# Substitutions in a nanobody against an NAD(P)-dependent oxidoreductase

The target was an NAD(P)-dependent oxidoreductase from Pseudomonadota.

Target sequence: MVNQLCIAGIVQGLAEGMALAKAADLNIPAVMETIAEAAAGSWQMSNRWKTMAAGEYEFGFAVDWMRKDLGIALREVSRLGGTAPLAALVDQFYADVQHEGGGQWDTSSLLTRLQR

Starting nanobody, numbered sequentially along the chain: QVQLQESGGGLVMTGGSLRLSCAVSGRTVSTLNTAWFRQAPGKEREFVSGMLVRYISTYSADSVKDRFTISRDKTKNTVYLQMNSLKPEDTAVYYCAAYDDDPNGRINRPEDLDYWGQGTQVTVSS

Modelled complex:
Amino acid sequence: MVNQLCIAGIVQGLAEGMALAKAADLNIPAVMETIAEAAAGSWQMSNRWKTMAAGEYEFGFAVDWMRKDLGIALREVSRLGGTAPLAALVDQFYADVQHEGGGQWDTSSLLTRLQR
Amino acid sequence: QVQLQESGGGLVMTGGSLRLSCAVSGRTVSTLNTAWFRQAPGKEREFVSGMLVRYISTYSADSVKDRFTISRDKTKNTVYLQMNSLKPEDTAVYYCAAYDDDPNGRINRPEDLDYWGQGTQVTVSS
């Protein structure tokens, strides 16, 4: 469950970065290939930026599965008397993705919320 | 070559339990995404439960959720399916399947699984 808490933050940050790069009309491949090898890099960034740029999400780890895992993690955090506010917020963002029919889309589909 | 060999199937009464085993050779089980599928007579092969390495997570079909648990033993290089509270509807041939670390792979899509066992029969009687 710790892994999924981290992924929630990583993928939301990636989605917001991608949204900025697209809005600013940057060279997406040049930017992402550079950043992927830098401090902001992650497995999610390296393996998802191309498909995110292409708007492709029918693969990988389903939003439905991510929300199940986040639900378990958030309940455990609460049981231990802690908080995970970012994960709780991102779980709600995944609920938005589900409402638009994206329950089986990859977790990188958080970008769809930012591309209106 | 990755090879998968299932065992542990058999006849069991409704409400009973079985544990299926899938012995993995040619690859360390910890580097594979592994899953169980099943096929009842006259039906399509369906996803049962899977274990995703990159996500350190498991997922089960709604029909077996809370009754079946996938696990692994790294020292025996074996994947397990613990089946509890068995129902006649669970009668099927159970297959172990796996794929390597493919970022775009989907564990519940049979087309994405590269390696398959021969299957083991589970029969649940009334």

All structures and binding outcomes below were computed predictions, and none was measured experimentally.

## 1. Positions 104 and 108

With isoleucine in place of Asn104 and tryptophan in place of Asn108, both in the binder's CDR3, the modelled interface deteriorated. Ile104 gained a backbone hydrogen bond with target Gly60, but its nonpolar side chain could not keep the bond to target Arg48. Trp108 still lay against target Trp65, while binder Arg106 lost its hold on target Gly60, Trp65 and Gln104.

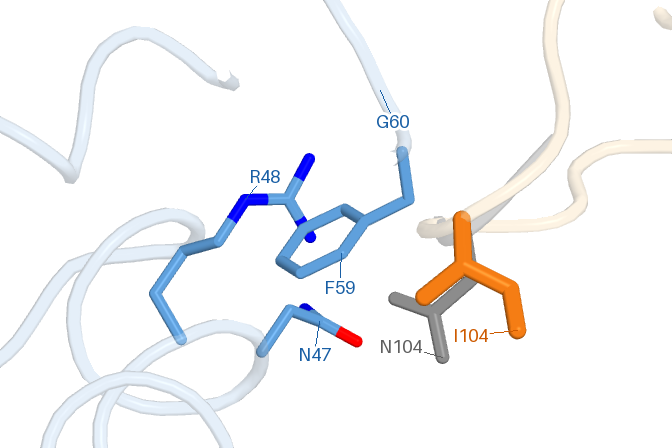
Isoleucine (orange) in place of Asn104 (gray), with target Arg48, Phe59 and Gly60 in blue. Dashes in these pictures mark polar contacts in a single prediction; the text counts only contacts that most of the models share.

## 2. Positions 52 and 59

Valine in place of Leu52 and arginine in place of Tyr59, both in CDR2, gave higher predicted affinity. Arg59 stayed against target Trp65 and added a salt bridge to target Asp69, whereas the shorter Val52 kept target Phe61 but no longer reached Trp65. The charge pairing may have contributed, although neither substitution was tested alone. This variant became the running best.

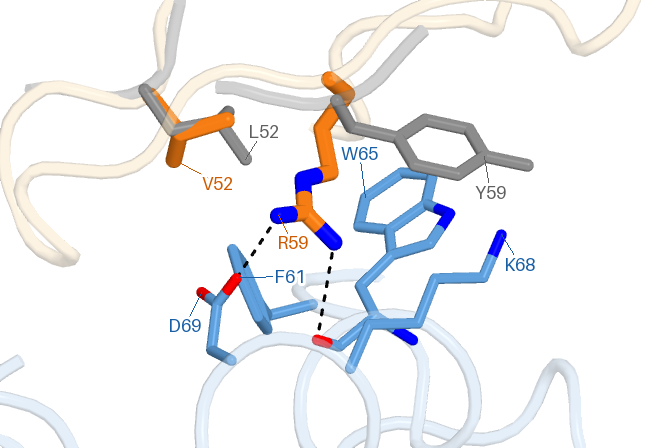
Arginine in place of Tyr59 and valine in place of Leu52, with target Phe61, Trp65 and Asp69.

## 3. Positions 55, 57 and 104

A variant with tryptophan in place of Tyr55, glycine in place of Ser57 and glutamine in place of Asn104 greatly underperformed in silico and could not be placed reliably. In the running best, CDR2 residues Tyr55 and Ser57 both touched target Phe61 and hydrogen-bonded to target Gln44 and Asp69, respectively. Glycine removed the serine hydroxyl and may have loosened the loop.

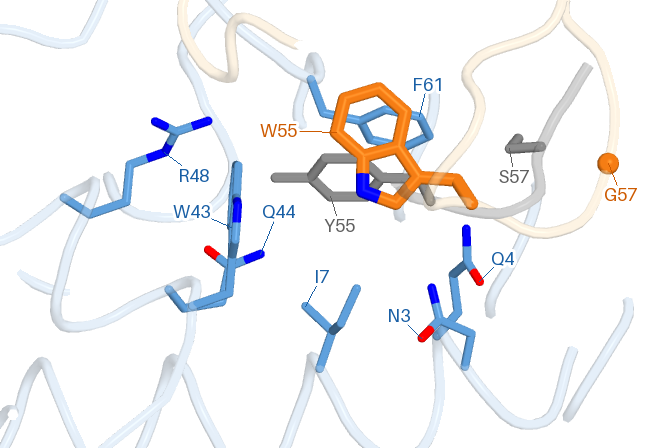
Tryptophan in place of Tyr55 and glycine in place of Ser57, overlaid on the earlier pose near target Gln44 and Phe61.

## 4. Positions 55 and 109

Histidine in place of Tyr55 and tyrosine in place of Arg109 were expected to hurt considerably. The smaller His55 ring retained target Phe61 but lost Gln4, Ile7 and Gln44. In CDR3, Tyr109 gave up the hydrogen bond to the target Glu58 backbone and only grazed target Gln104. The binder shifted, and its Arg106 lost bonds to target Phe59 and Gly60.

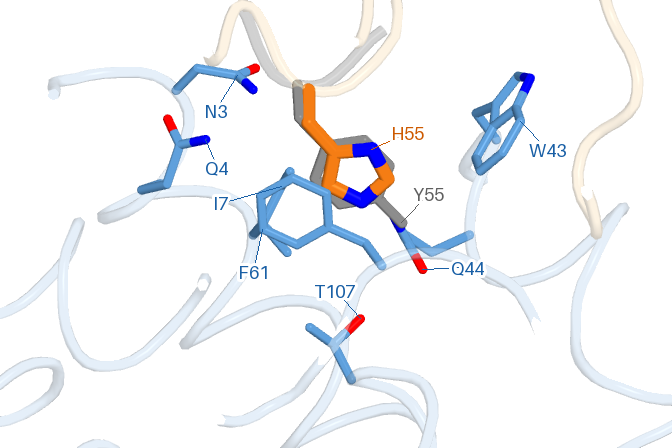
Histidine in place of Tyr55, with target Ile7, Gln44 and Phe61.

## 5. Positions 54, 55 and 106

With valine in place of Arg54 and histidine in place of both Tyr55 and Arg106, predicted affinity was much lower. Val54 preserved the contacts with target Asn3 and Trp43. His55 reached target Thr107 but lost Gln44, and His106 no longer bonded to the target Gly60 backbone. Histidine may have been too short to reproduce either polar network.

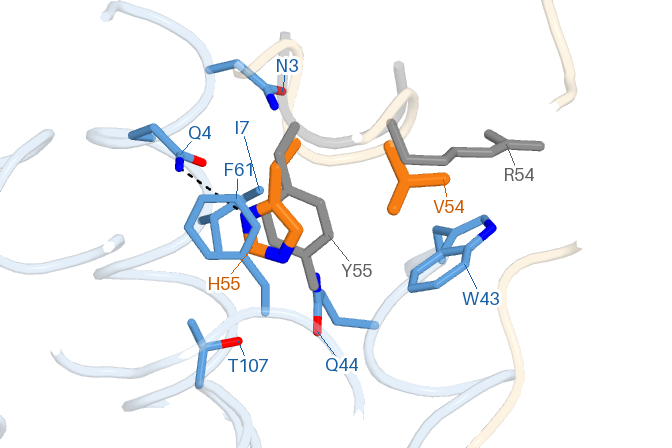
Histidine in place of Tyr55 and valine in place of Arg54, with target Trp43, Gln44 and Thr107.

## 6. Positions 52, 103 and 106

Threonine in place of Val52, aspartate in place of Pro103 and asparagine in place of Arg106 made the modelled interface deteriorate sharply, leaving no dependable pose. Val52 had rested on target Phe61, and Pro103 on target Trp43 and Asn47. Polar replacements may have suited the aromatic surfaces poorly, and asparagine lacked arginine's reach toward the target backbone.

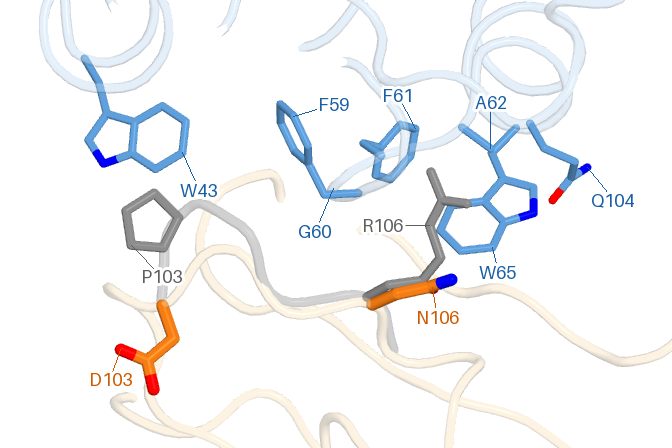
Asparagine in place of Arg106 and aspartate in place of Pro103, overlaid on the earlier pose near target Trp43, Phe59 and Trp65.

## 7. Positions 55 and 103

Leucine in place of Tyr55 and lysine in place of Pro103 gave far lower predicted affinity. Leu55 still touched target Ile7 and Phe61 but had no hydroxyl for target Gln44. The flexible Lys103 found no lasting partner, giving up proline's contacts with target Trp43, Asn47 and Arg48.

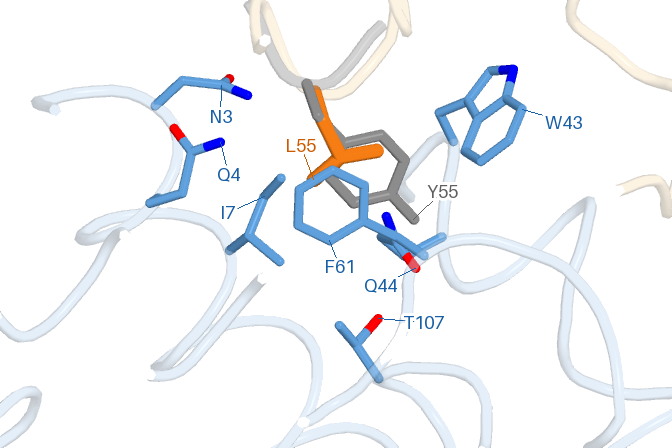
Leucine in place of Tyr55, with target Ile7, Gln44 and Phe61.

## 8. Positions 104 and 106

Carrying leucine in place of Asn104 and tyrosine in place of Arg106, the next variant underperformed in silico. Leu104 lost the hydrogen bonds to target Arg48 and Gly60. Tyr106 lay across target Phe59, Gly60 and Ala62 but bonded only to the target Gln104 backbone. Added packing apparently did not compensate for the lost polar contacts.

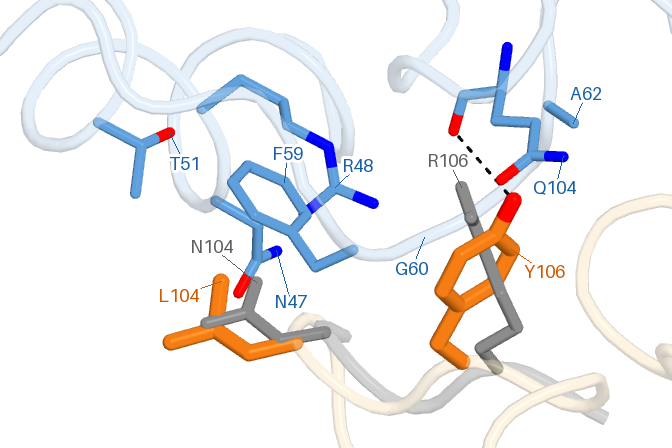
Tyrosine in place of Arg106 and leucine in place of Asn104, with target Arg48, Phe59 and Gly60.

## 9. Positions 55, 56 and 57

Leucine in place of both Tyr55 and Ile56, with histidine in place of Ser57, was expected to hurt severely. This CDR2 stretch had spanned the target from Asn3 to Phe61 and Asp69. No trustworthy pose emerged, so the damage could not be traced to particular contacts.

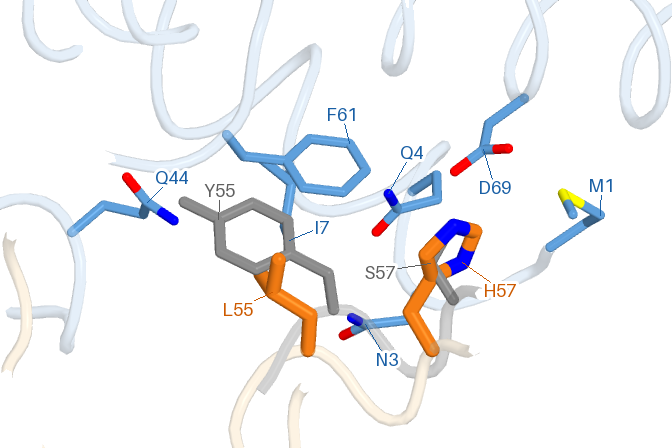
Leucine in place of Tyr55 and histidine in place of Ser57, with target Asn3, Phe61 and Asp69.

## 10. Positions 55, 106 and 109

With phenylalanine in place of Tyr55, tyrosine in place of Arg106 and proline in place of Arg109, the modelled interface deteriorated greatly and the pose became uncertain. The original residues had hydrogen-bonded to target Gln44 and to the target backbone at Glu58 through Gly60 and Gln104. Removing the position 55 hydroxyl and both guanidinium groups plausibly undermined that network.

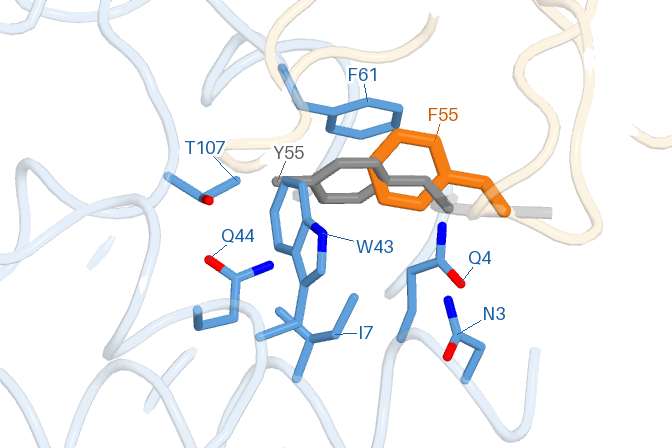
Phenylalanine in place of Tyr55, overlaid on the earlier pose near target Ile7, Gln44 and Phe61.

## 11. Positions 54, 55 and 105

Leucine in place of Arg54, glycine in place of Tyr55 and leucine in place of Gly105 left predicted affinity much lower, with no reliable placement. Glycine removed the ring that had covered target Ile7 and Phe61. Binder Gly105 had only brushed target Gly60, but a side chain there may have crowded the loop.

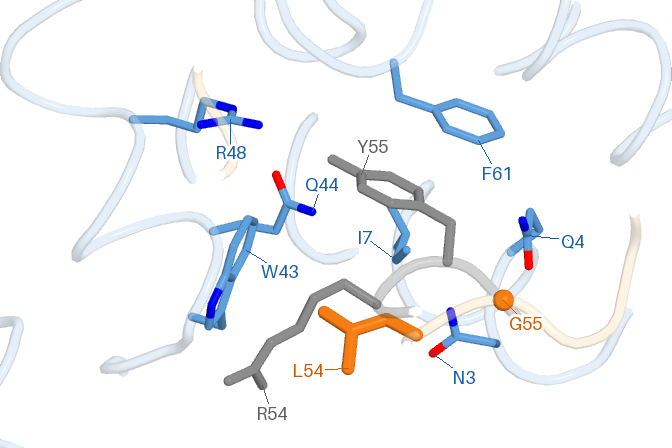
Glycine in place of Tyr55 and leucine in place of Arg54, overlaid on the earlier pose near target Ile7, Trp43 and Phe61.

## 12. Positions 55 and 103

With tryptophan in place of Tyr55 and lysine in place of Pro103, predicted affinity was essentially unchanged, and the running best stood. Trp55 lost the bond to target Gln44 but spread over target Trp43 as well as Ile7 and Phe61. Lys103 again lacked a stable contact. Variant 7 differed only in having leucine at 55, so tryptophan was clearly preferred there, probably for its broad aromatic surface.

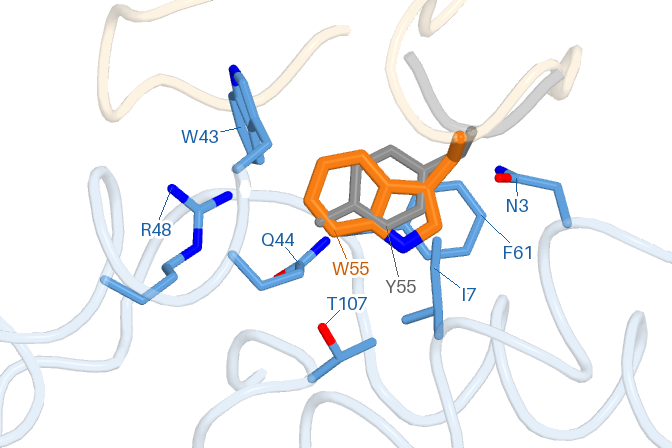
Tryptophan in place of Tyr55, with target Ile7, Trp43 and Phe61.

## 13. Positions 55, 59 and 108

A variant combining leucine in place of Tyr55, tyrosine in place of Arg59 and methionine in place of Asn108 underperformed in silico by a wide margin. Leu55 lost target Ile7 and Gln44, again suggesting that leucine filled this site poorly. Tyr59 exchanged the salt bridge to target Asp69 for a hydrogen bond. Met108 maintained contact with target Trp65, while binder Arg106 lost it.

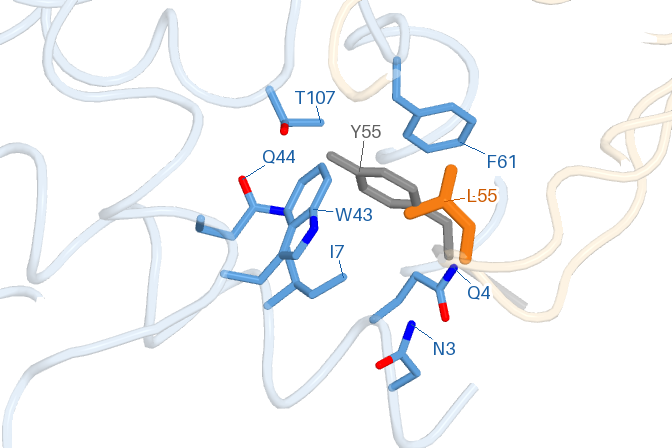
Leucine in place of Tyr55, with target Ile7, Gln44 and Phe61.

## 14. Positions 52, 54 and 59

Phenylalanine in place of Val52, threonine in place of Arg54 and valine in place of Arg59 performed about as well as the running best in silico and were not retained. Thr54 kept target Trp43 but lost the backbone bond to target Asn3. Phe52 and Val59 each contacted target Phe61 and Trp65, and this hydrophobic packing may have offset the missing salt bridge.

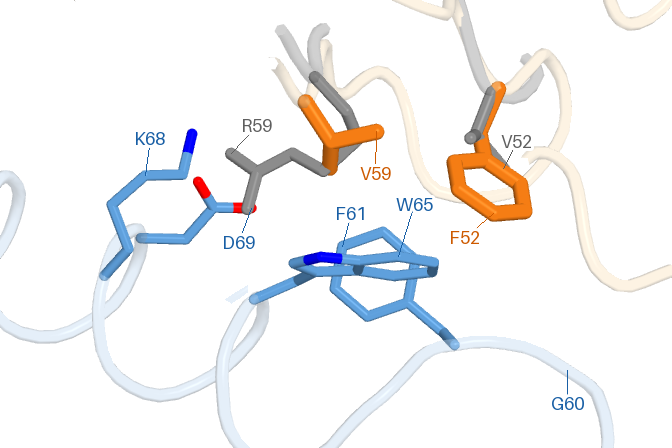
Valine in place of Arg59 and phenylalanine in place of Val52, with target Phe61, Trp65 and Asp69.

## 15. Positions 57, 59 and 103

With tryptophan in place of Ser57, methionine in place of Arg59 and glutamine in place of Pro103, the modelled interface improved, and this variant became the running best. Trp57 preserved serine's contact with target Phe61 and hydrogen bond to target Asp69 while adding packing against target Trp65. Met59 stayed on Trp65 without the salt bridge, and binder Tyr55 gained packing and a hydrogen bond with target Thr107.

Gln103 had no persistent partner, and binder Asn104 lost its bond to target Arg48. Fuller coverage of the aromatic patch may have outweighed these losses, but no substitution was isolated.

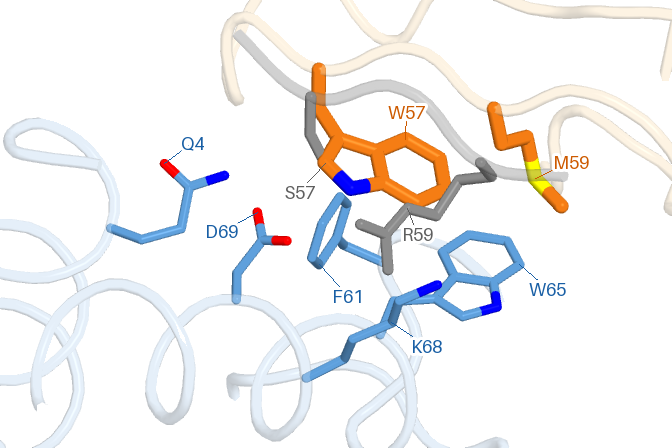
Tryptophan in place of Ser57 and methionine in place of Arg59, with target Phe61, Trp65 and Asp69.

## 16. Positions 54, 55 and 56

Proline in place of Arg54, aspartate in place of Tyr55 and leucine in place of Ile56 were expected to hurt greatly, and no credible pose remained. All three original residues had contacted target Asn3. Proline may have distorted that backbone segment, and a charged aspartate was probably a poor match for target Ile7 and Phe61.

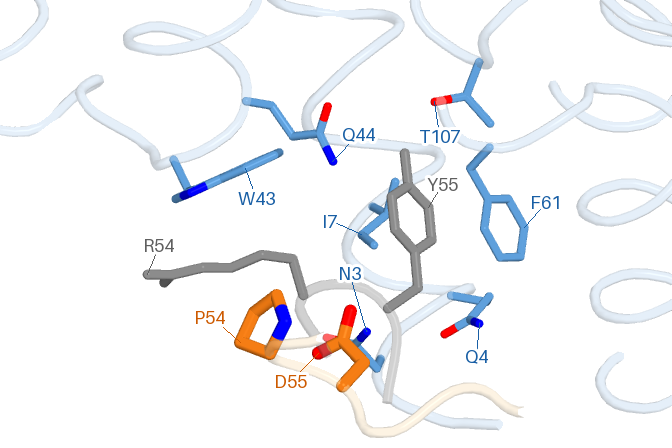
Aspartate in place of Tyr55 and proline in place of Arg54, overlaid on the earlier pose near target Asn3, Ile7 and Phe61.

## 17. Positions 54, 55 and 105

Glutamate in place of Arg54, leucine in place of Tyr55 and arginine in place of Gly105 gave far lower predicted affinity and an unresolved pose. Arg54 had lain against target Trp43, and leucine could not reproduce tyrosine's hydrogen bonds to target Gln44 and Thr107. A bulky Arg105 may also have disturbed the backbone pairing with target Gly60.

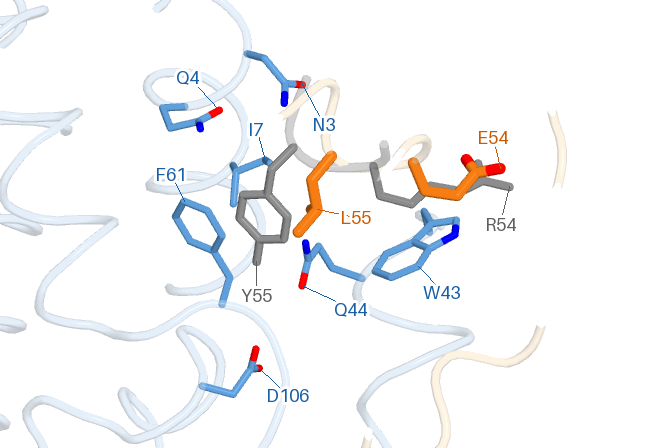
Leucine in place of Tyr55 and glutamate in place of Arg54, with target Trp43, Gln44 and Phe61.

## Final design and target preferences

Variant 15 was the overall best and outperformed the start in silico. It carried Val52 from variant 2, together with Trp57, Met59 and Gln103.

Final sequence: QVQLQESGGGLVMTGGSLRLSCAVSGRTVSTLNTAWFRQAPGKEREFVSGMVVRYIWTMSADSVKDRFTISRDKTKNTVYLQMNSLKPEDTAVYYCAAYDDDQNGRINRPEDLDYWGQGTQVTVSS

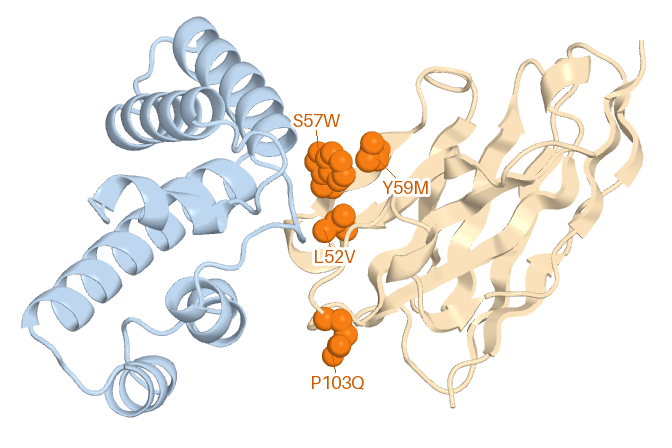
The final complex, with the target pale blue, the binder pale orange and side chains differing from the start as orange spheres.

In CDR2, the predictions favored a large aromatic residue at binder position 55, against target Ile7 and Phe61. Tyrosine also supplied hydrogen bonds, and tryptophan was tolerated in one combination. Target Phe61 and Trp65 were well served by tryptophan at 57, which also bonded to target Asp69, alongside methionine at 59. Neither a salt bridge at 59 nor proline at 103 appeared essential.

In CDR3, the predictions favored retaining polar Asn104, small Gly105 and the long hydrogen-bond donors Arg106 and Arg109 along the target loop from Glu58 to Gly60. They argued against replacing these residues or putting a smaller side chain at 55. Every variant that did so underperformed in silico, although each carried several substitutions.